The target is a TadE-like protein from Actinopolymorpha pittospori.

Target sequence: MVTLGMVWVVTAMTLQARCADAARDTARALARGESVLDSEADGRRSAPPGAHIAVGRGGGVATVEVRVDARPAWPVLAHLPPVTVSGRAVVALEPGTP

Starting nanobody, numbered sequentially along the chain: QVQLQESGGGLVQPGGSLRLSCAASGRTFSTSSMGWFRQAPGKGREFVASIGTDDDDTDYTDSVKGRFTISRDNAKNTMYLQMNNLKPEDTATYYCARNDGGWYVLGPDDADHWGQGTQVTVSS

Co-folded model of the target and the binder:
Amino acid sequence: MVTLGMVWVVTAMTLQARCADAARDTARALARGESVLDSEADGRRSAPPGAHIAVGRGGGVATVEVRVDARPAWPVLAHLPPVTVSGRAVVALEPGTP
Amino acid sequence: QVQLQESGGGLVQPGGSLRLSCAASGRTFSTSSMGWFRQAPGKGREFVASIGTDDDDTDYTDSVKGRFTISRDNAKNTMYLQMNNLKPEDTATYYCARNDGGWYVLGPDDADHWGQGTQVTVSS
């Protein structure tokens, strides 16, 4: 029980780190002037399977949020509610950058 | 309490034009991202076009580029889709979609609100 619970916590932290990496990768692509669709594709490479990547612009910045819902694979823990983990990145855009 | 109402659909000959409108109720239209999707019978909803909070921040699916133009009028809380050079393949129910947080609407999971749909039929 305790050992499986600790493995689950580490798994969730790993997923959160991947979401953060994906958000940063997407944001860097946006800062380079890539389209929204191409930037999402770049970030998808780092993201957990099934993660949702949201992109927005406003006020001279681009914001990226990557989130995923996760549930333990072990039957003994399967009754636990899913955990939503996410990562977020914000980059400044120069005037005229798409 | 956001409601979206599409209008402007109808029957048109191939090569013709239609302009769809999506009137949005509620506050903060200017901070919302919007998009158009379509659904042919027996198929899933397909992305057509998206517009961000700025009216020049647009993206389109490849099959409609050069023929369709998405726009918005924040004073009237309305989004438009100008459809030119319509083809029989464009026949579908067109839905407008909105994200309240200003996130781009590129897929069905990105939409917070949907309209009821308006039918566009392109036939001789």

Every structure and binding outcome here is computed, and none is measured.

In this model, D to H at position 57 in CDR2, with G to F at position 102 and Y to E at position 104 in CDR3, appears to leave the binder far better at binding. The starting design has no reliable pose, but this mutant settles against a target strand. Binder H57 rests on target R57, and binder F102 covers target G56 and T63. Binder E104 lies along target V55 and G56, pairs backbones with V55, and meets target R57 through a backbone hydrogen bond and a salt bridge. The edits share the credit, and the mutant becomes the parent sequence.

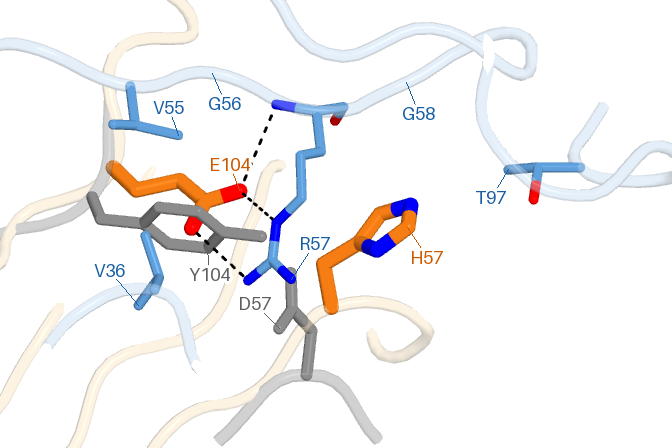
Y104E and D57H near target V55, G56 and R57, with old side chains gray, new ones orange and target residues blue. Dashes in these pictures mark polar contacts in a single prediction; the discussion ignores those that don't recur across predictions.

For the mutant with H to Q at position 57 and L to N at position 106, the predicted verdict is an impaired binder. Binder Q57 still touches target R57 and adds a hydrogen bond to its backbone. Binder N106 stays on target V36, where an amide may suit the hydrophobic surface less well than leucine. Added contacts elsewhere do not compensate, and neither edit is kept.

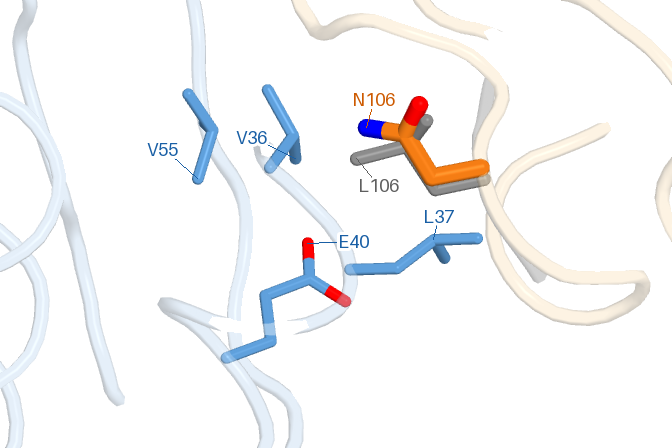
L106N beside target V36, L37, E40 and V55.

With F to M at position 102 and E to T at position 104, the binder's hold is expected to loosen sharply. No dependable pose remains. Methionine lacks the flat ring that covers target G56 and T63, and threonine cannot form the salt bridge to target R57. Either loss could be responsible.

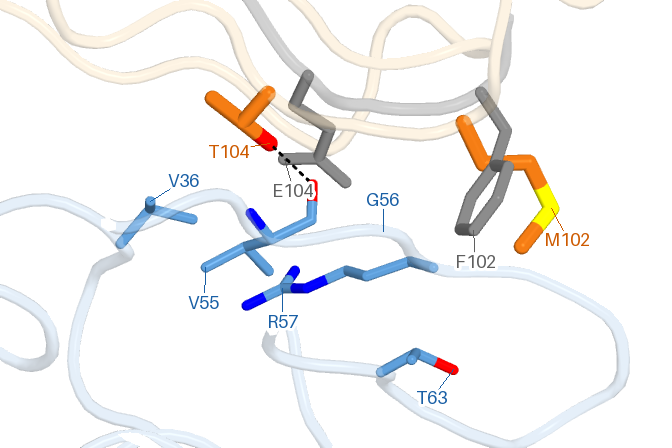
E104T and F102M near target V55, G56, R57 and T63.

Introduced alone, F to N at position 102 gives a predicted affinity that is severely compromised. The model can no longer place the binder with confidence. Target G56 has no side chain, so the phenylalanine probably supplies a broad nonpolar cover there that a small amide cannot.

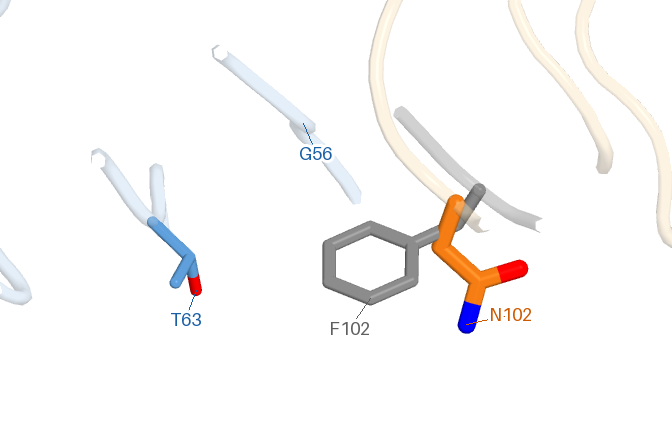
F102N laid onto the parent's pose, beside target G56 and T63.

With D to W at position 59 and W to Y at position 103, computed binding comes out far weaker than for the parent sequence. The pose becomes uncertain. In the parent, binder D59 touches target V36 and forms a salt bridge with target R57, while binder W103 spreads over target A54, V55, T63, E65 and R88. The mutant gives up a charge pair and shrinks a broad ring at once, so the costs cannot be separated.

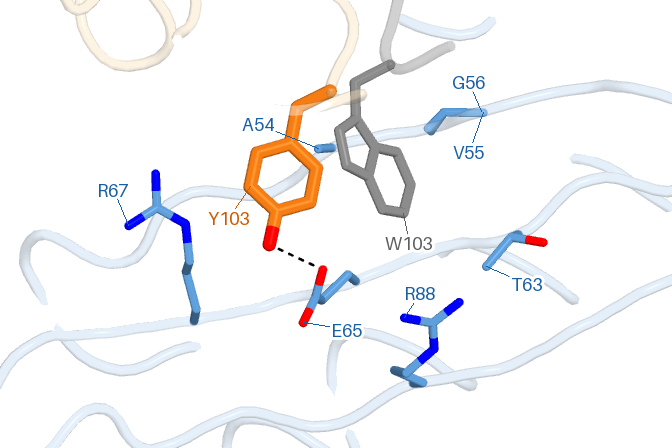
W103Y near target A54, V55, T63, E65 and R88.

In this model, F to G at position 102, E to Y at position 104 and D to L at position 110 appear to leave the binder much worse at binding. No convincing pose forms. Replacing binder D110 removes an acid close to target E40, but also a hydrogen bond to target H52. Any relief from repulsion seems outweighed by returning binder positions 102 and 104 to their starting residues.

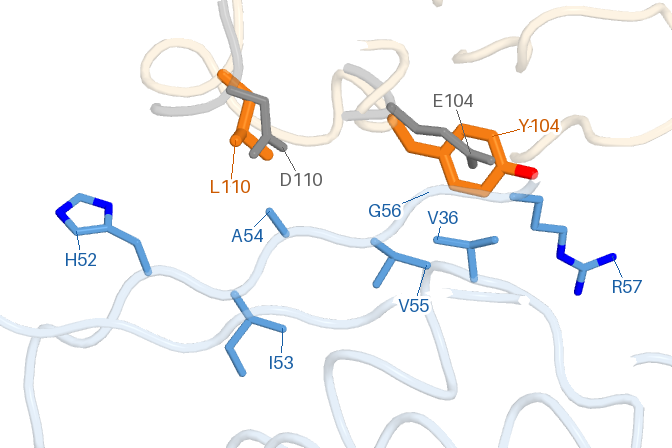
E104Y and D110L near target H52, I53, V55 and R57.

The mutant with F to Y at position 102 and E to L at position 104 is predicted to be a badly impaired binder. It has no stable placement. Tyrosine keeps the ring but brings a hydroxyl toward target G56 and T63, and leucine cannot pair with the charge of target R57. Even an aromatic swap cannot be assumed safe here.

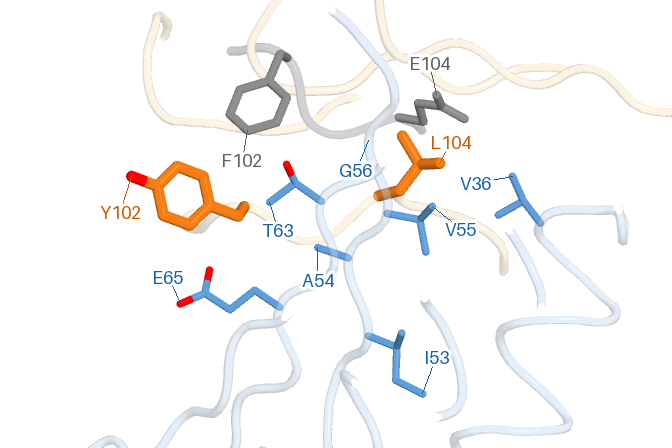
E104L and F102Y near target V55, G56 and T63.

When E to Y at position 104 is the only edit, the modelled hold loosens. The pose survives, with binder Y104 against target V36, V55, G56 and R57 and still paired with the V55 backbone. Its salt bridge and hydrogen bond to target R57 are gone, as is the salt bridge from binder D59. Extra packing seems a poor substitute for these polar links, and the parent sequence keeps E104.

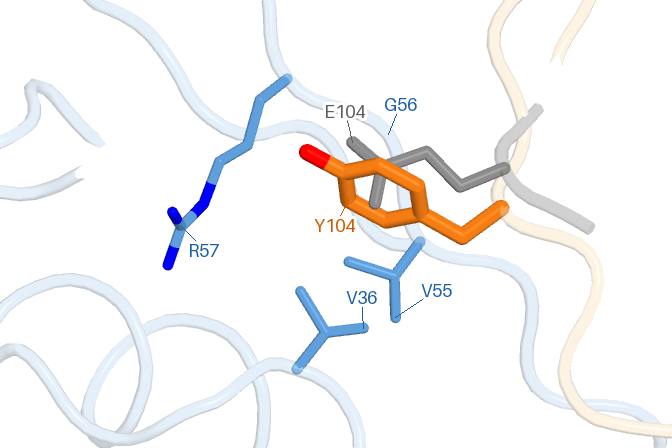
E104Y beside target V36, V55, G56 and R57.

Introduced together, L to Y at position 106 and D to F at position 110 give a predicted affinity that is improved. Where leucine meets only target V36, binder Y106 also reaches target E40 and V55 and hydrogen-bonds to the backbone of target I53. Binder F110 trades contact with target H52 for nonpolar packing on target I53 and A54, ending the likely repulsion from target E40. Binder D59 also gains a hydrogen bond to the target V36 backbone. Both edits enter the parent sequence.

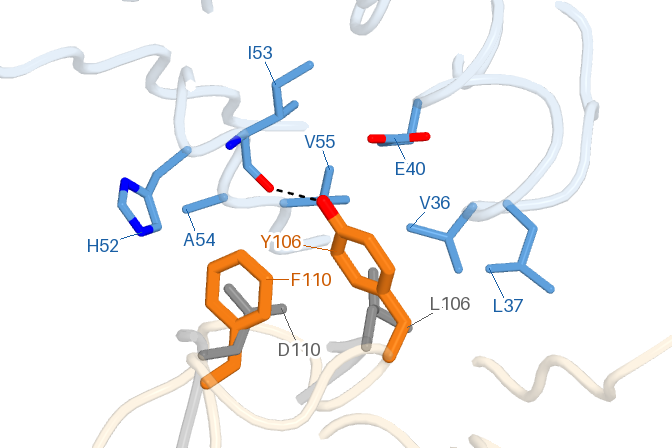
L106Y and D110F near target V36, E40, I53, A54 and V55.

With D to Y at position 59, predicted binding comes out far weaker than for the parent sequence. The pose is no longer credible. The binder's aspartate touches target S35 and V36, hydrogen-bonds to the V36 backbone and pairs with target R57. A bulky neutral ring probably fails on both size and charge.

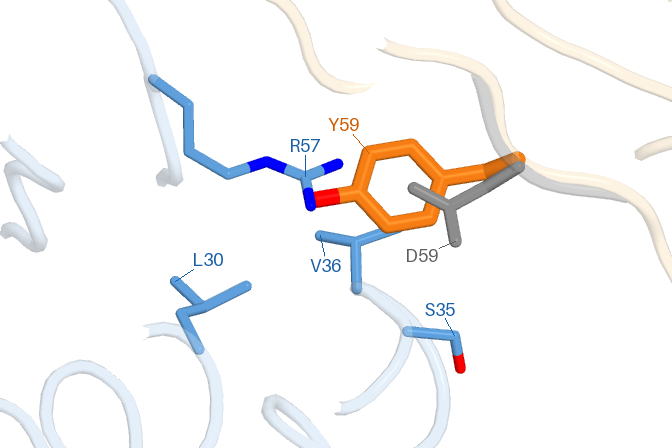
D59Y laid onto the parent's pose, near target S35, V36 and R57.

In this model, T to R at position 53, D to N at position 55 and D to F at position 109 appear to leave the binder far worse at binding. No clear pose emerges. Binder T53 and D55 have no steady target contacts, and binder D109 only grazes target H52, so lost contacts do not explain the result. Shifting CDR2 toward positive charge near target R57 is one possible cause.

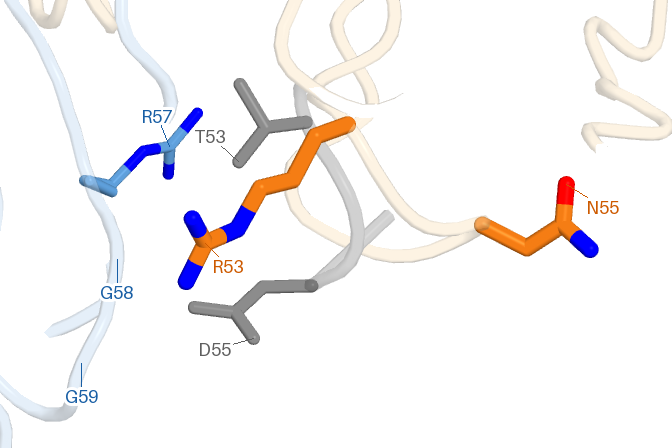
T53R and D55N laid onto the parent's pose, near target R57, G58 and G59.

For E to Y at position 104 with Y to N at position 106, the computed verdict is a heavily impaired binder. The model finds no firm pose. The mutant removes a salt bridge to target R57 along with the ring spanning target V36, E40 and V55. Tyrosine at binder position 104 keeps a pose in the earlier parent, so shortening residue 106 probably adds to the damage.

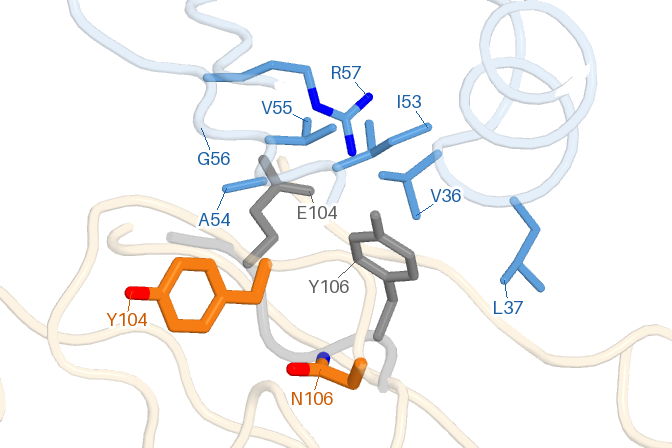
E104Y and Y106N laid onto the parent's pose, near target V36, I53, V55 and R57.

Given W to E at position 103, Y to F at position 106 and F to S at position 110, the hold is predicted to loosen greatly. The binder shifts. Its E103 hydrogen-bonds to target H52 but leaves most of the surface that tryptophan covers. Binder F106 retains only target V36, and binder S110 abandons target I53 and A54 to brush H52. Framework F47 of the binder also loses target L37. Losing so much aromatic packing is the likely cause.

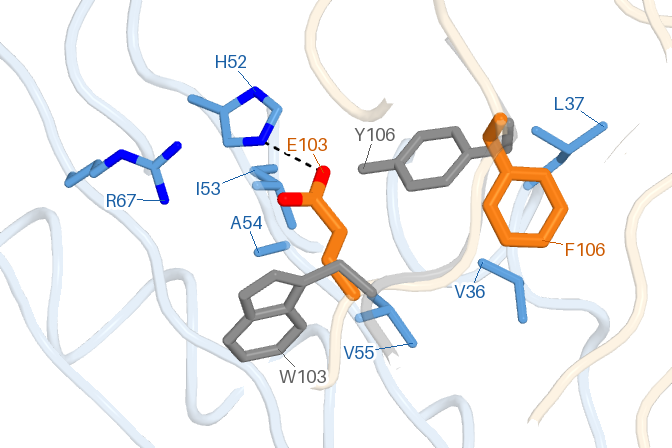
W103E and Y106F near target V36, H52, A54 and V55.

Introduced into CDR3, G to R at position 107 and D to M at position 109 give a modelled affinity that is improved. Binder R107 forms a salt bridge with target E40, where glycine makes no steady contact. Binder M109 lies against target H52, which aspartate only grazes. Both edits also remove net negative charge near target E40, which may help, and both join the parent sequence.

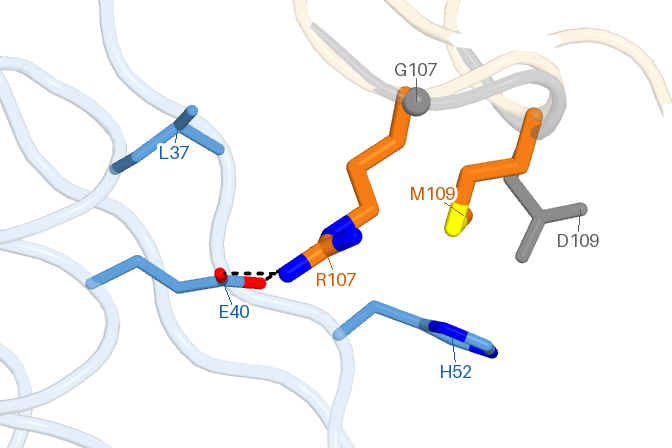
D109M and G107R near target L37, E40 and H52.

With H to T at position 57 and E to L at position 104, computed binding comes out weaker than for the parent sequence. Binder T57 still touches target R57. Binder L104 sits against target V36, V55 and R57 and keeps the backbone pairing, but loses the salt bridge and hydrogen bond to R57. This again suggests that the acid matters, although the threonine may contribute.

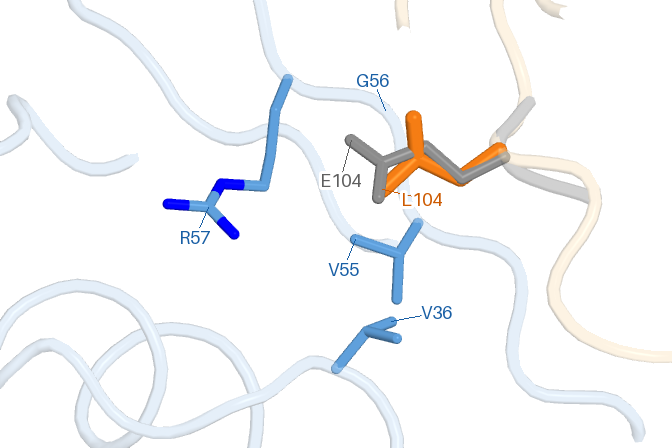
E104L beside target V36, V55, G56 and R57.

In this model, Y to F at position 106 appears to leave the binder far worse at binding. The pose becomes unreliable although only a hydroxyl is removed, which points to the hydrogen bond with the target I53 backbone. Leucine supports a pose here in an earlier parent, so the dependence may be specific to the present loop.

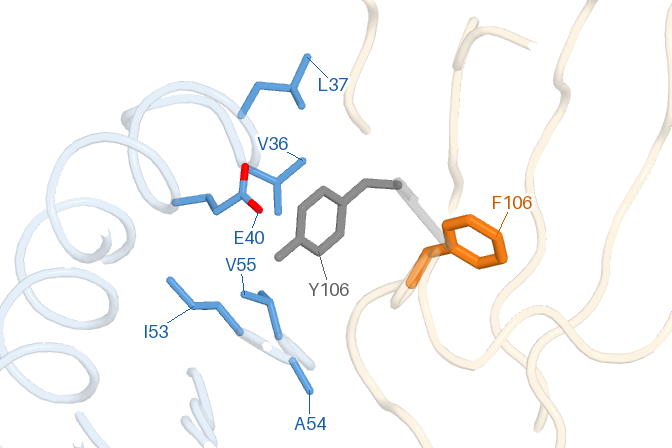
Y106F laid onto the parent's pose, near target V36, E40, I53 and V55.

For T to G at position 53, the predicted verdict is an improved binder. Both residues only skim target R57, and the gains lie nearby. Binder D54 now touches target G58 and hydrogen-bonds to the target G59 backbone, while binder H57 reaches target P98. Glycine may give CDR2 the room or flexibility to settle closer. The edit passes into the parent sequence.

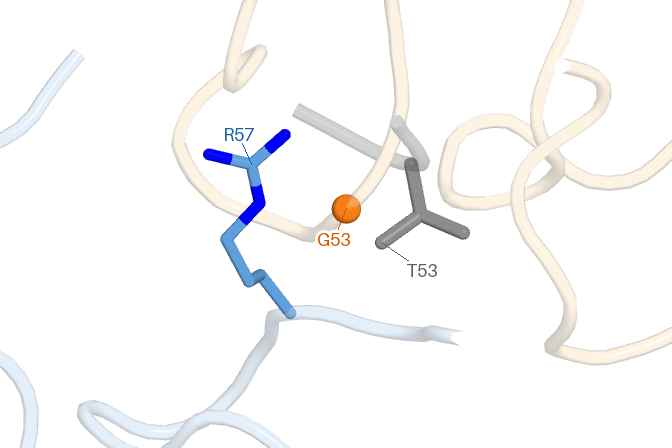
T53G beside target R57.

With D to Y at position 59, Y to G at position 106 and R to K at position 107, the hold is expected to loosen drastically. No trustworthy pose remains. Lysine could in principle still pair with target E40, but glycine removes the packing of binder Y106 and its hydrogen bonds to target E40 and I53. Tyrosine at binder position 59 is already very costly alone, so little can be concluded about the lysine.

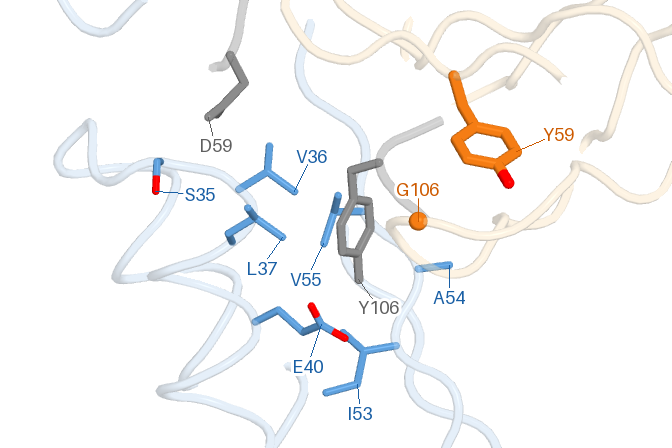
Y106G and D59Y near target S35, V36, E40, I53 and V55.

The best design overall is the mutant made by T to G at position 53, which has a confident modelled interface and is predicted to bind far better than the start.

Final sequence: QVQLQESGGGLVQPGGSLRLSCAASGRTFSTSSMGWFRQAPGKGREFVASIGGDDDHTDYTDSVKGRFTISRDNAKNTMYLQMNNLKPEDTATYYCARNDGFWEVYRPMFADHWGQGTQVTVSS

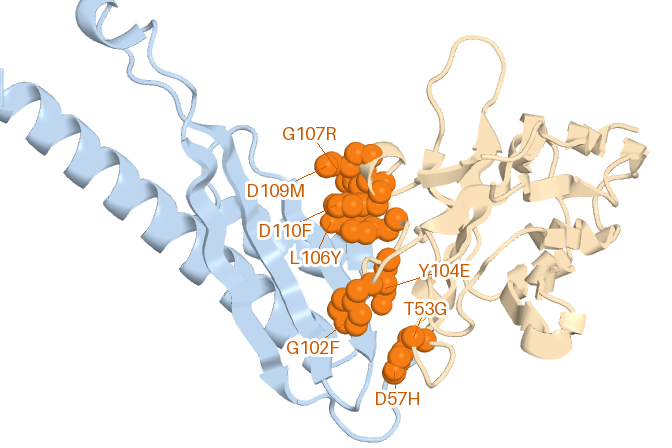
The whole final complex, with the target pale blue, the binder pale orange and side chains that differ from the start as orange spheres.

The predictions favor a binder that lays CDR3 along the target strand from H52 to R57 while gripping the helix carrying V36, L37 and E40. Binder D59 and E104 supply acids for target R57, with E104 also pairing backbones with target V55. Binder F102 and W103 provide broad rings over target A54 to G56 and T63, and binder Y106 provides a ring and hydroxyl between helix and strand.

Around this core, the model favors nonpolar F110 and M109 on target H52 to A54, positive R107 opposite target E40, and glycine at binder position 53. Framework F47 covers target V36 and L37, while binder D62 remains near the like charge of target D38, a contact no mutant tests. The predictions argue against neutral replacements for the acids at binder positions 59 and 104, a small polar residue at 102, and removal of the hydroxyl at 106.